# Designing a minibinder against a Ligilactobacillus ruminis phage helicase

This site on a phage helicase from Ligilactobacillus ruminis mixes greasy and charged surfaces. A helix presents leucine and valine among charged side chains, and a nearby loop carries aspartates. A binder has to cover the nonpolar patch without leaving buried charges unpaired.

Target sequence: MKLNEEYIKVRDAKANEIGWARVEGDKIFLDNDFKNYEVGQEIKVNDEGEIVWAGPTLEERVKALDEKKKAEKLAENEKFVGAKVIRKDGVKGVATKATLEGITIEFEDGTSRRWQKDAVESHLEK

Starting minibinder, 63 residues: SDEEGRREIRGMLEIYSQQPYSRAAKDFVKNYAFGLLLNNDITSKVYLELHYETEDVFRRLRQ

Structure prediction before any mutation:
Amino acid sequence: MKLNEEYIKVRDAKANEIGWARVEGDKIFLDNDFKNYEVGQEIKVNDEGEIVWAGPTLEERVKALDEKKKAEKLAENEKFVGAKVIRKDGVKGVATKATLEGITIEFEDGTSRRWQKDAVESHLEK
Amino acid sequence: SDEEGRREIRGMLEIYSQQPYSRAAKDFVKNYAFGLLLNNDITSKVYLELHYETEDVFRRLRQ
Repeated sequence: MKLNEEYIKVRDAKANEIGWARVEGDKIFLDNDFKNYEVGQEIKVNDEGEIVWAGPTLEERVKALDEKKKAEKLAENEKFVGAKVIRKDGVKGVATKATLEGITIEFEDGTSRRWQKDAVESHLEK
Repeated sequence: SDEEGRREIRGMLEIYSQQPYSRAAKDFVKNYAFGLLLNNDITSKVYLELHYETEDVFRRLRQ
């Protein structure tokens, strides 16, 4: 149990609401529900304790994390565009594009398949 | 999985809802759920669902 956490009173003058926020270093985080904000949201206050800025909501942060994960997955798949593979039956193919859902391989027999990264890695033509 | 994550968080909430309000317990459950999200054990949809369930349970205990 920590008894040295610093709390300050803050207010949203537009909604005529007062509540608590927790100070962590040079950042301030809401500890109460406000009509226009949520618990845990970073804020900045003026000298009178009035909220003058708020950071992203939890939903915005989770959405940003999702977009980051998607961008990273796409970037990993895109590394394989141009890779040359050989199917177990000996037919050669080339990775021609990448999406979030996999890597498209165009084989010399005219067939097209969507492979996952692991399948491409395990079938790379030396 | 989403269902395993729901079961774990809701099990914790069941236990803590029968005890007096604890800030540490609330933070523990919130951090646990966020860890599940970061490890891709649950989807972001389920994470938000469980986050708000956690907030609701502890809000009721605090009153």

All structures, and all verdicts on whether a mutation strengthens, weakens or preserves binding, are computed rather than measured. Each mutant is made from, and compared with, the parent sequence, meaning the best design so far. Mutations always refer to the binder.

## Mutant 1

Lys26Ser, in helix 2, is expected to help. Neither side chain touches the target steadily, so the contacts do not explain the gain. Ser26 enters the parent sequence.

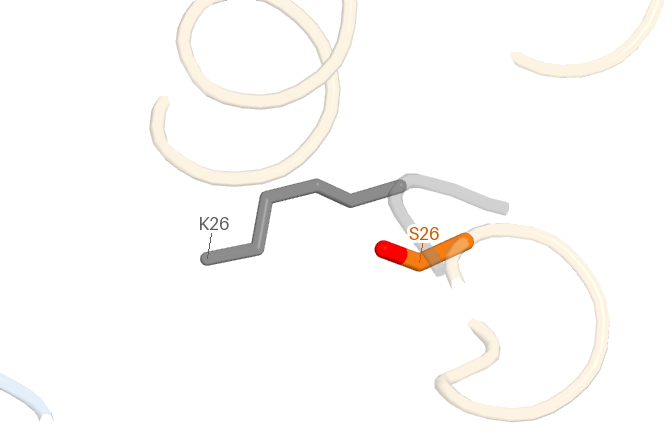
Lys26Ser, with the old side chain gray and the new one orange; target residues, blue in other close-ups, are too distant to be drawn. Dashes in these pictures mark polar contacts in a single prediction; some don't hold up in repeat predictions, and the text doesn't count them.

## Mutant 2

Arg23Lys/Leu37Pro/Tyr47Glu/Tyr52Trp is expected to hurt badly, and no reliable binding mode emerges. In the parent, Leu37 and Tyr47 together cover target Leu58, Val62 and Leu65. Proline may distort helix 2, and glutamate would bring charge to that greasy patch, though neither effect is isolated.

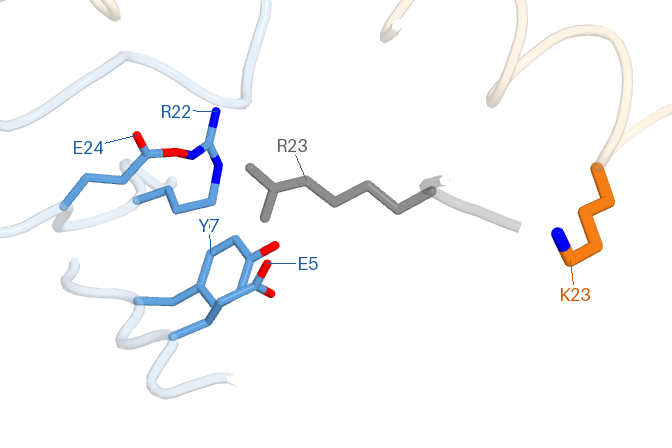
Arg23Lys, overlaid on the parent's pose, with target Glu5, Tyr7, Arg22 and Glu24.

## Mutant 3

Tyr47Trp/Tyr52Ile should hurt greatly. Both helix 3 tyrosines lie against target Leu58, and Tyr52 also hydrogen-bonds to target Glu38. Isoleucine cannot make that bond and tryptophan may be too bulky, but the mutant's placement is too uncertain to tell.

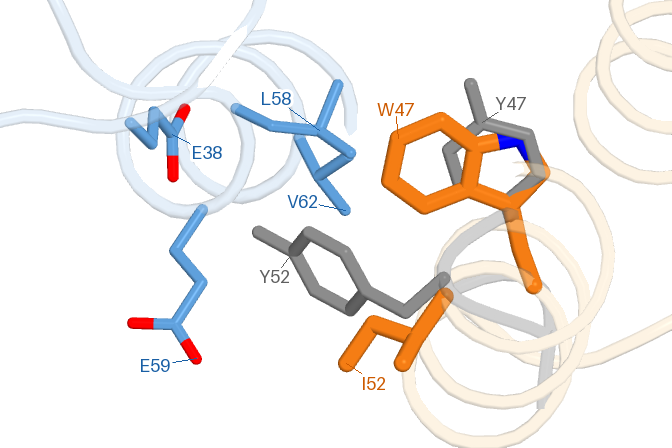
Tyr52Ile and Tyr47Trp, overlaid on the parent's pose, with target Glu38, Leu58, Glu59 and Val62.

## Mutant 4

Asn40Gln/Tyr47Val is expected to hurt severely, leaving no convincing complex. The binder's loop residue Asn40 hydrogen-bonds to target Lys69, and the longer glutamine may misplace its amide. Valine probably cannot reach across target Leu58 and Val62 as tyrosine does.

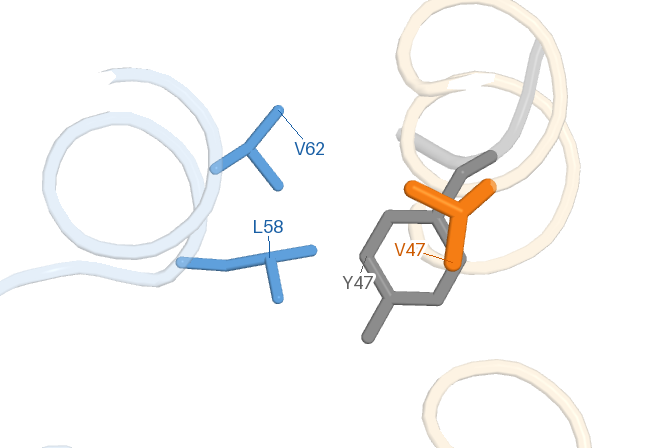
Tyr47Val with target Leu58 and Val62.

## Mutant 5

For Ala33Leu/Phe34Arg/Asn39Asp/Asn40Asp, the expectation is that binding is badly hurt. Binder Ala33 and Asn39 have no lasting target contacts, whereas Phe34 rests on target Leu65, a likely poor neighbour for arginine. Without a dependable model of the complex, the cause stays open.

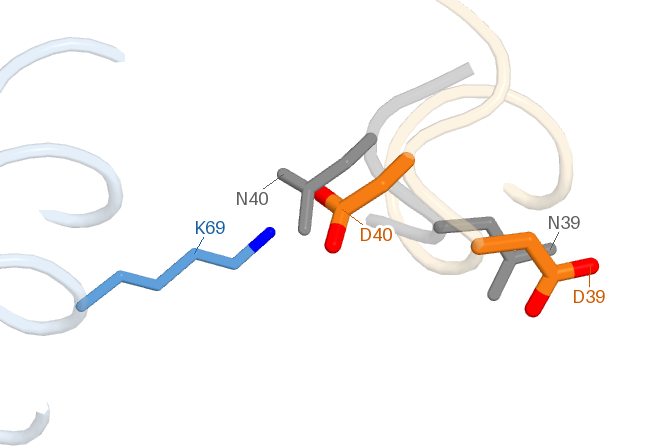
Asn40Asp and Asn39Asp with target Lys69.

## Mutant 6

Leu38Tyr/Arg62Lys is expected to make little difference. Tyrosine keeps leucine's contact with target Leu65 and adds a backbone hydrogen bond to target Lys69, while lysine preserves the salt bridge to target Asp31. The essential chemistry seems conserved, and the parent sequence stays unchanged.

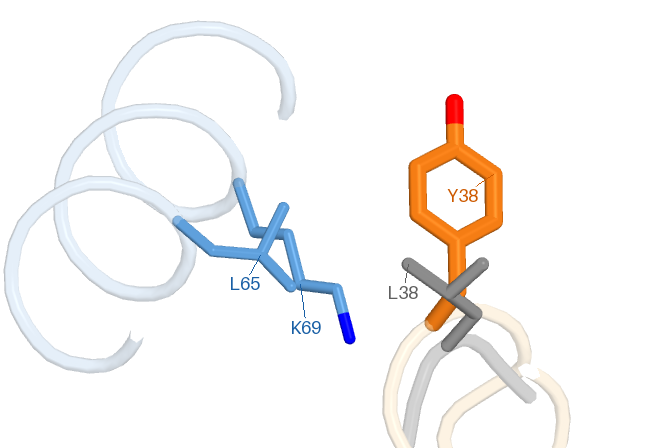
Leu38Tyr with target Leu65 and Lys69.

## Mutant 7

Lys30Tyr is expected to hurt. Neither residue at this helix 2 position engages the target consistently, so the contacts leave the loss unexplained.

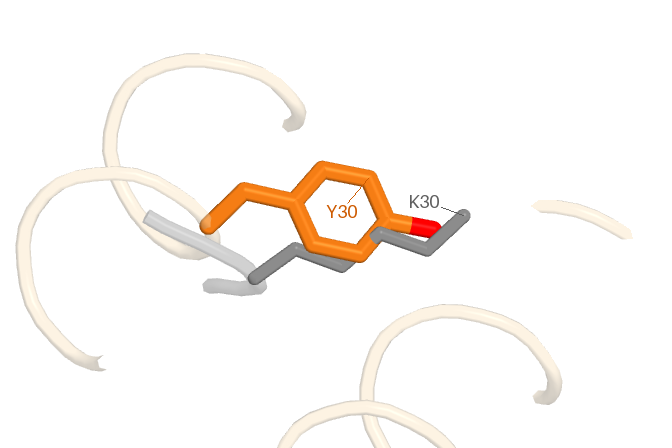
Lys30Tyr, with no target residue near enough to draw.

## Mutant 8

His51Val/Tyr52Thr should hurt a great deal, and the binder cannot be placed with confidence. Both original rings touch target Leu58. Short, beta-branched replacements may uncover it, fall short of target Glu38 and weaken helix 3.

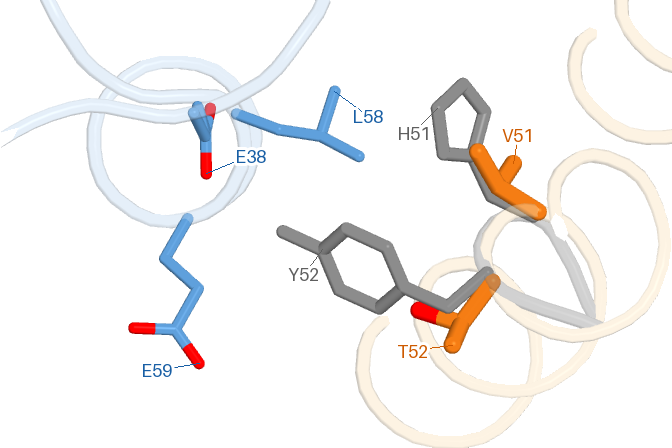
Tyr52Thr and His51Val, overlaid on the parent's pose, with target Glu38, Leu58 and Glu59.

## Mutant 9

Phe34His/Leu37Ile/Leu48Val/Tyr52Phe is expected to hurt sharply. In the parent, these positions together cover target Leu58, Glu59, Val62 and Leu65. The mutant has no clear binding mode, perhaps because altered branching, a more polar ring and a missing hydroxyl add up to a poor fit.

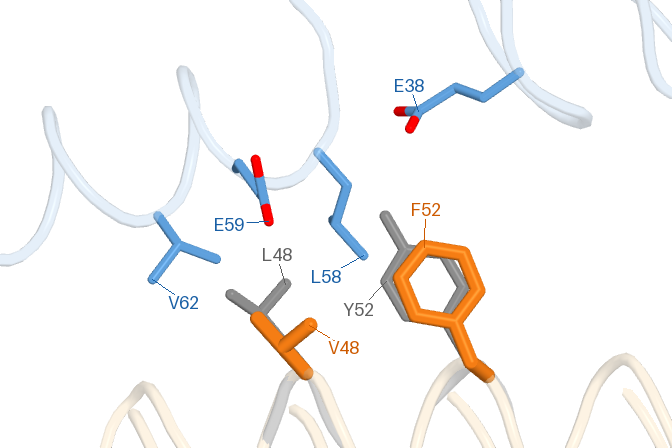
Leu48Val and Tyr52Phe, overlaid on the parent's pose, with target Glu38, Leu58, Glu59 and Val62.

## Mutant 10

With Phe34Gln/Leu37Ile/Tyr47Phe/Glu55Val, binding is expected to be severely hurt, and no trustworthy complex results. Binder Glu55 only grazes target Val39. The other positions all meet the target's nonpolar patch, making them likelier sources of the loss.

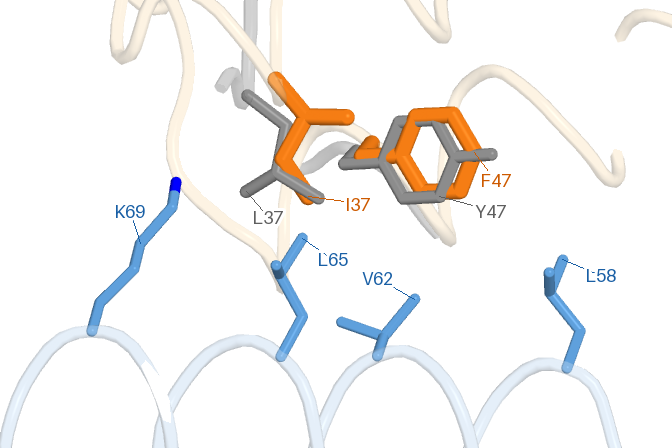
Leu37Ile and Tyr47Phe with target Leu58, Val62, Leu65 and Lys69.

## Mutant 11

Phe34Trp/Asn40Asp is expected to help. The larger indole keeps the contact with target Leu65 and reaches target Arg61. Aspartate sits against target Lys69, turning a hydrogen bond into a salt bridge. Either could explain the gain, and both join the parent sequence. Asn40Asp also appears in mutant 5, so a losing combination need not rule out its members.

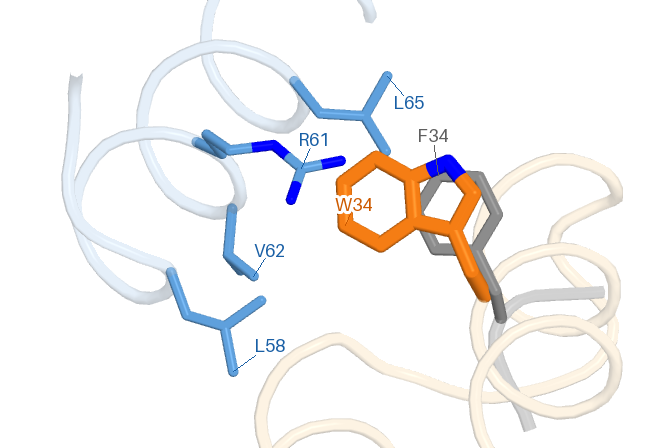
Phe34Trp with target Leu58, Arg61, Val62 and Leu65.

## Mutant 12

Arg6Leu/Trp34Phe should hurt. Phenylalanine fails to hold tryptophan's contacts with target Arg61 and Leu65. Binder Leu37 also loses its packing against target Val62, as does binder Asp40 against target Lys69. This suggests that the indole helps seat the interface, although position 6, which has no steady target contact, could act indirectly.

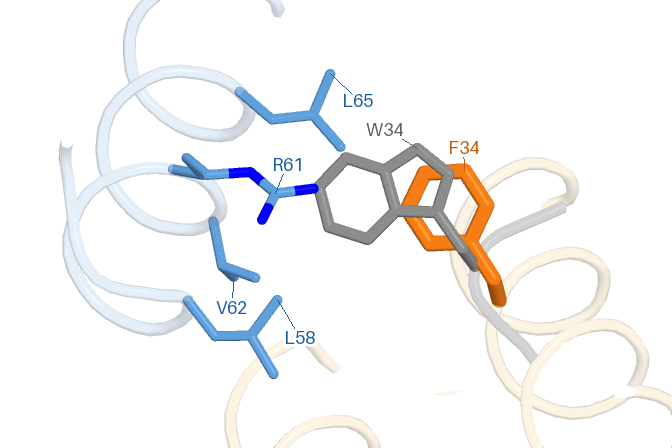
Trp34Phe with target Leu58, Arg61, Val62 and Leu65.

## Mutant 13

His51Leu/Arg59Asn is expected to hurt greatly, leaving the binding mode unresolved. It replaces a ring lying on target Leu58 and removes a positive charge that brushes target Asp33. Shape, charge or both may matter.

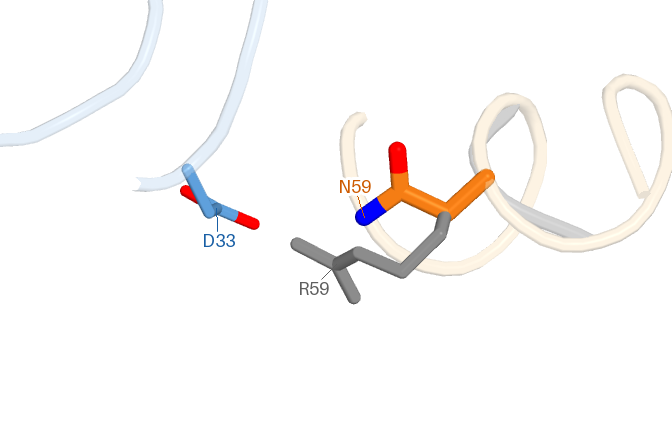
Arg59Asn, overlaid on the parent's pose, with target Asp33.

## Mutant 14

Together, Arg6Lys/Ser26Arg/Lys30Tyr/Glu55Arg are expected to help. Unlike serine, Arg26 reaches target Asp31, forming a salt bridge and a hydrogen bond to its backbone. Position 55 trades a glancing contact with target Val39 for packing against target Asp33. Binder Arg23 leaves the like-charged target Arg22 to lie against target Tyr7 and pair with Asp31.

Better charge matching with the acidic loop is a plausible cause. Binder Lys6 makes no steady contact, and Tyr30, unfavorable alone in mutant 7, only skims target Val39. All four mutations pass into the parent sequence.

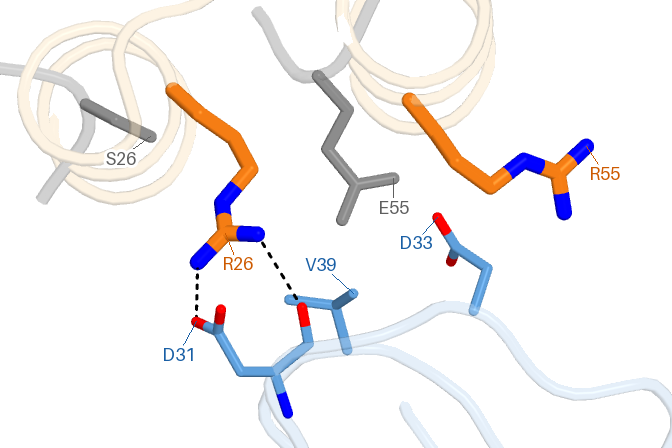
Ser26Arg and Glu55Arg with target Asp31, Asp33 and Val39.

## Mutant 15

Arg23Phe/Arg26Met/Asp40Lys/Tyr47Asp should hurt severely, and it yields no credible complex. Positions 23 and 26 lose the charges that pair with target Asp31, lysine would face target Lys69, and aspartate would meet target Leu58 and Val62. Any of these could contribute.

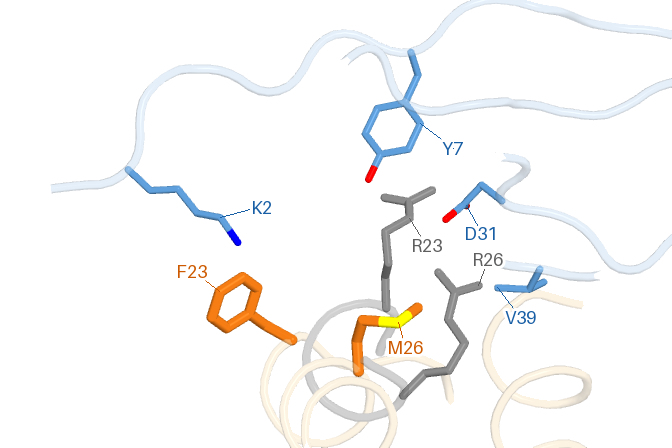
Arg23Phe and Arg26Met, overlaid on the parent's pose, with target Lys2, Tyr7, Asp31 and Val39.

## Mutant 16

Arg23Met is expected to hurt badly. Methionine still touches target Tyr7 but loses the hydrogen bond to it and the salt bridge to target Asp31. Binder Arg62 lets go of Asp31 too. This single change suggests that Arg23's charged head anchors a wider polar network.

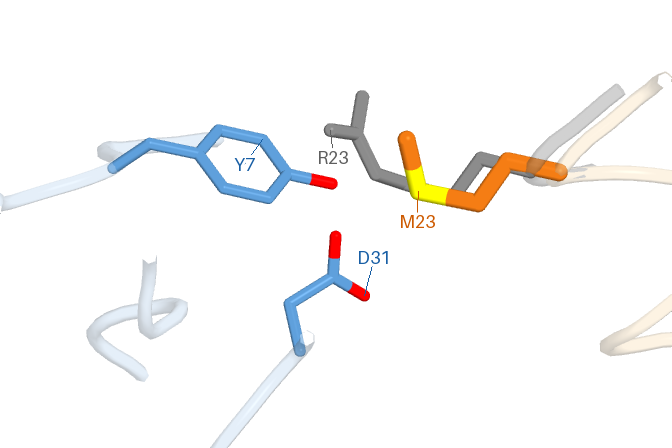
Arg23Met with target Tyr7 and Asp31.

## What this target wants from a binder

The best design is mutant 14, which differs from the start by Arg6Lys/Lys26Arg/Lys30Tyr/Phe34Trp/Asn40Asp/Glu55Arg. It is predicted to bind far better, with a confidently modelled interface.

Final sequence: SDEEGKREIRGMLEIYSQQPYSRAARDFVYNYAWGLLLNDDITSKVYLELHYETRDVFRRLRQ

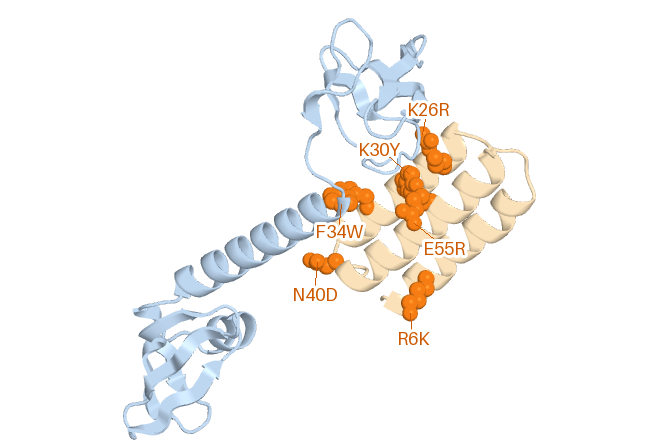
The final complex, with the target pale blue, the binder pale orange and side chains that differ from the start as orange spheres.

The predictions favor leucines and rings over the target helix. Binder Trp34, Leu37 and Leu38 cover target Leu65, binder Tyr47, Leu48 and His51 cover target Leu58, and Leu37 and Tyr47 share target Val62. Polar partners line the rim, where binder Asp40, Ser44 and Tyr52 meet target Lys69, Asp66 and Glu59, respectively.

At the acidic loop they favor positive charge: binder arginines 23, 26 and 62 around target Asp31, and 55 and 59 beside target Asp33. Arg23 has the clearest individual support, while lysine at 62 and tyrosine at 38 appear tolerated together.

The predictions argue against removing Arg23's charge. They also disfavor shrinking or charging the residues over the nonpolar patch, or making them beta-branched, though that evidence comes from combined mutations.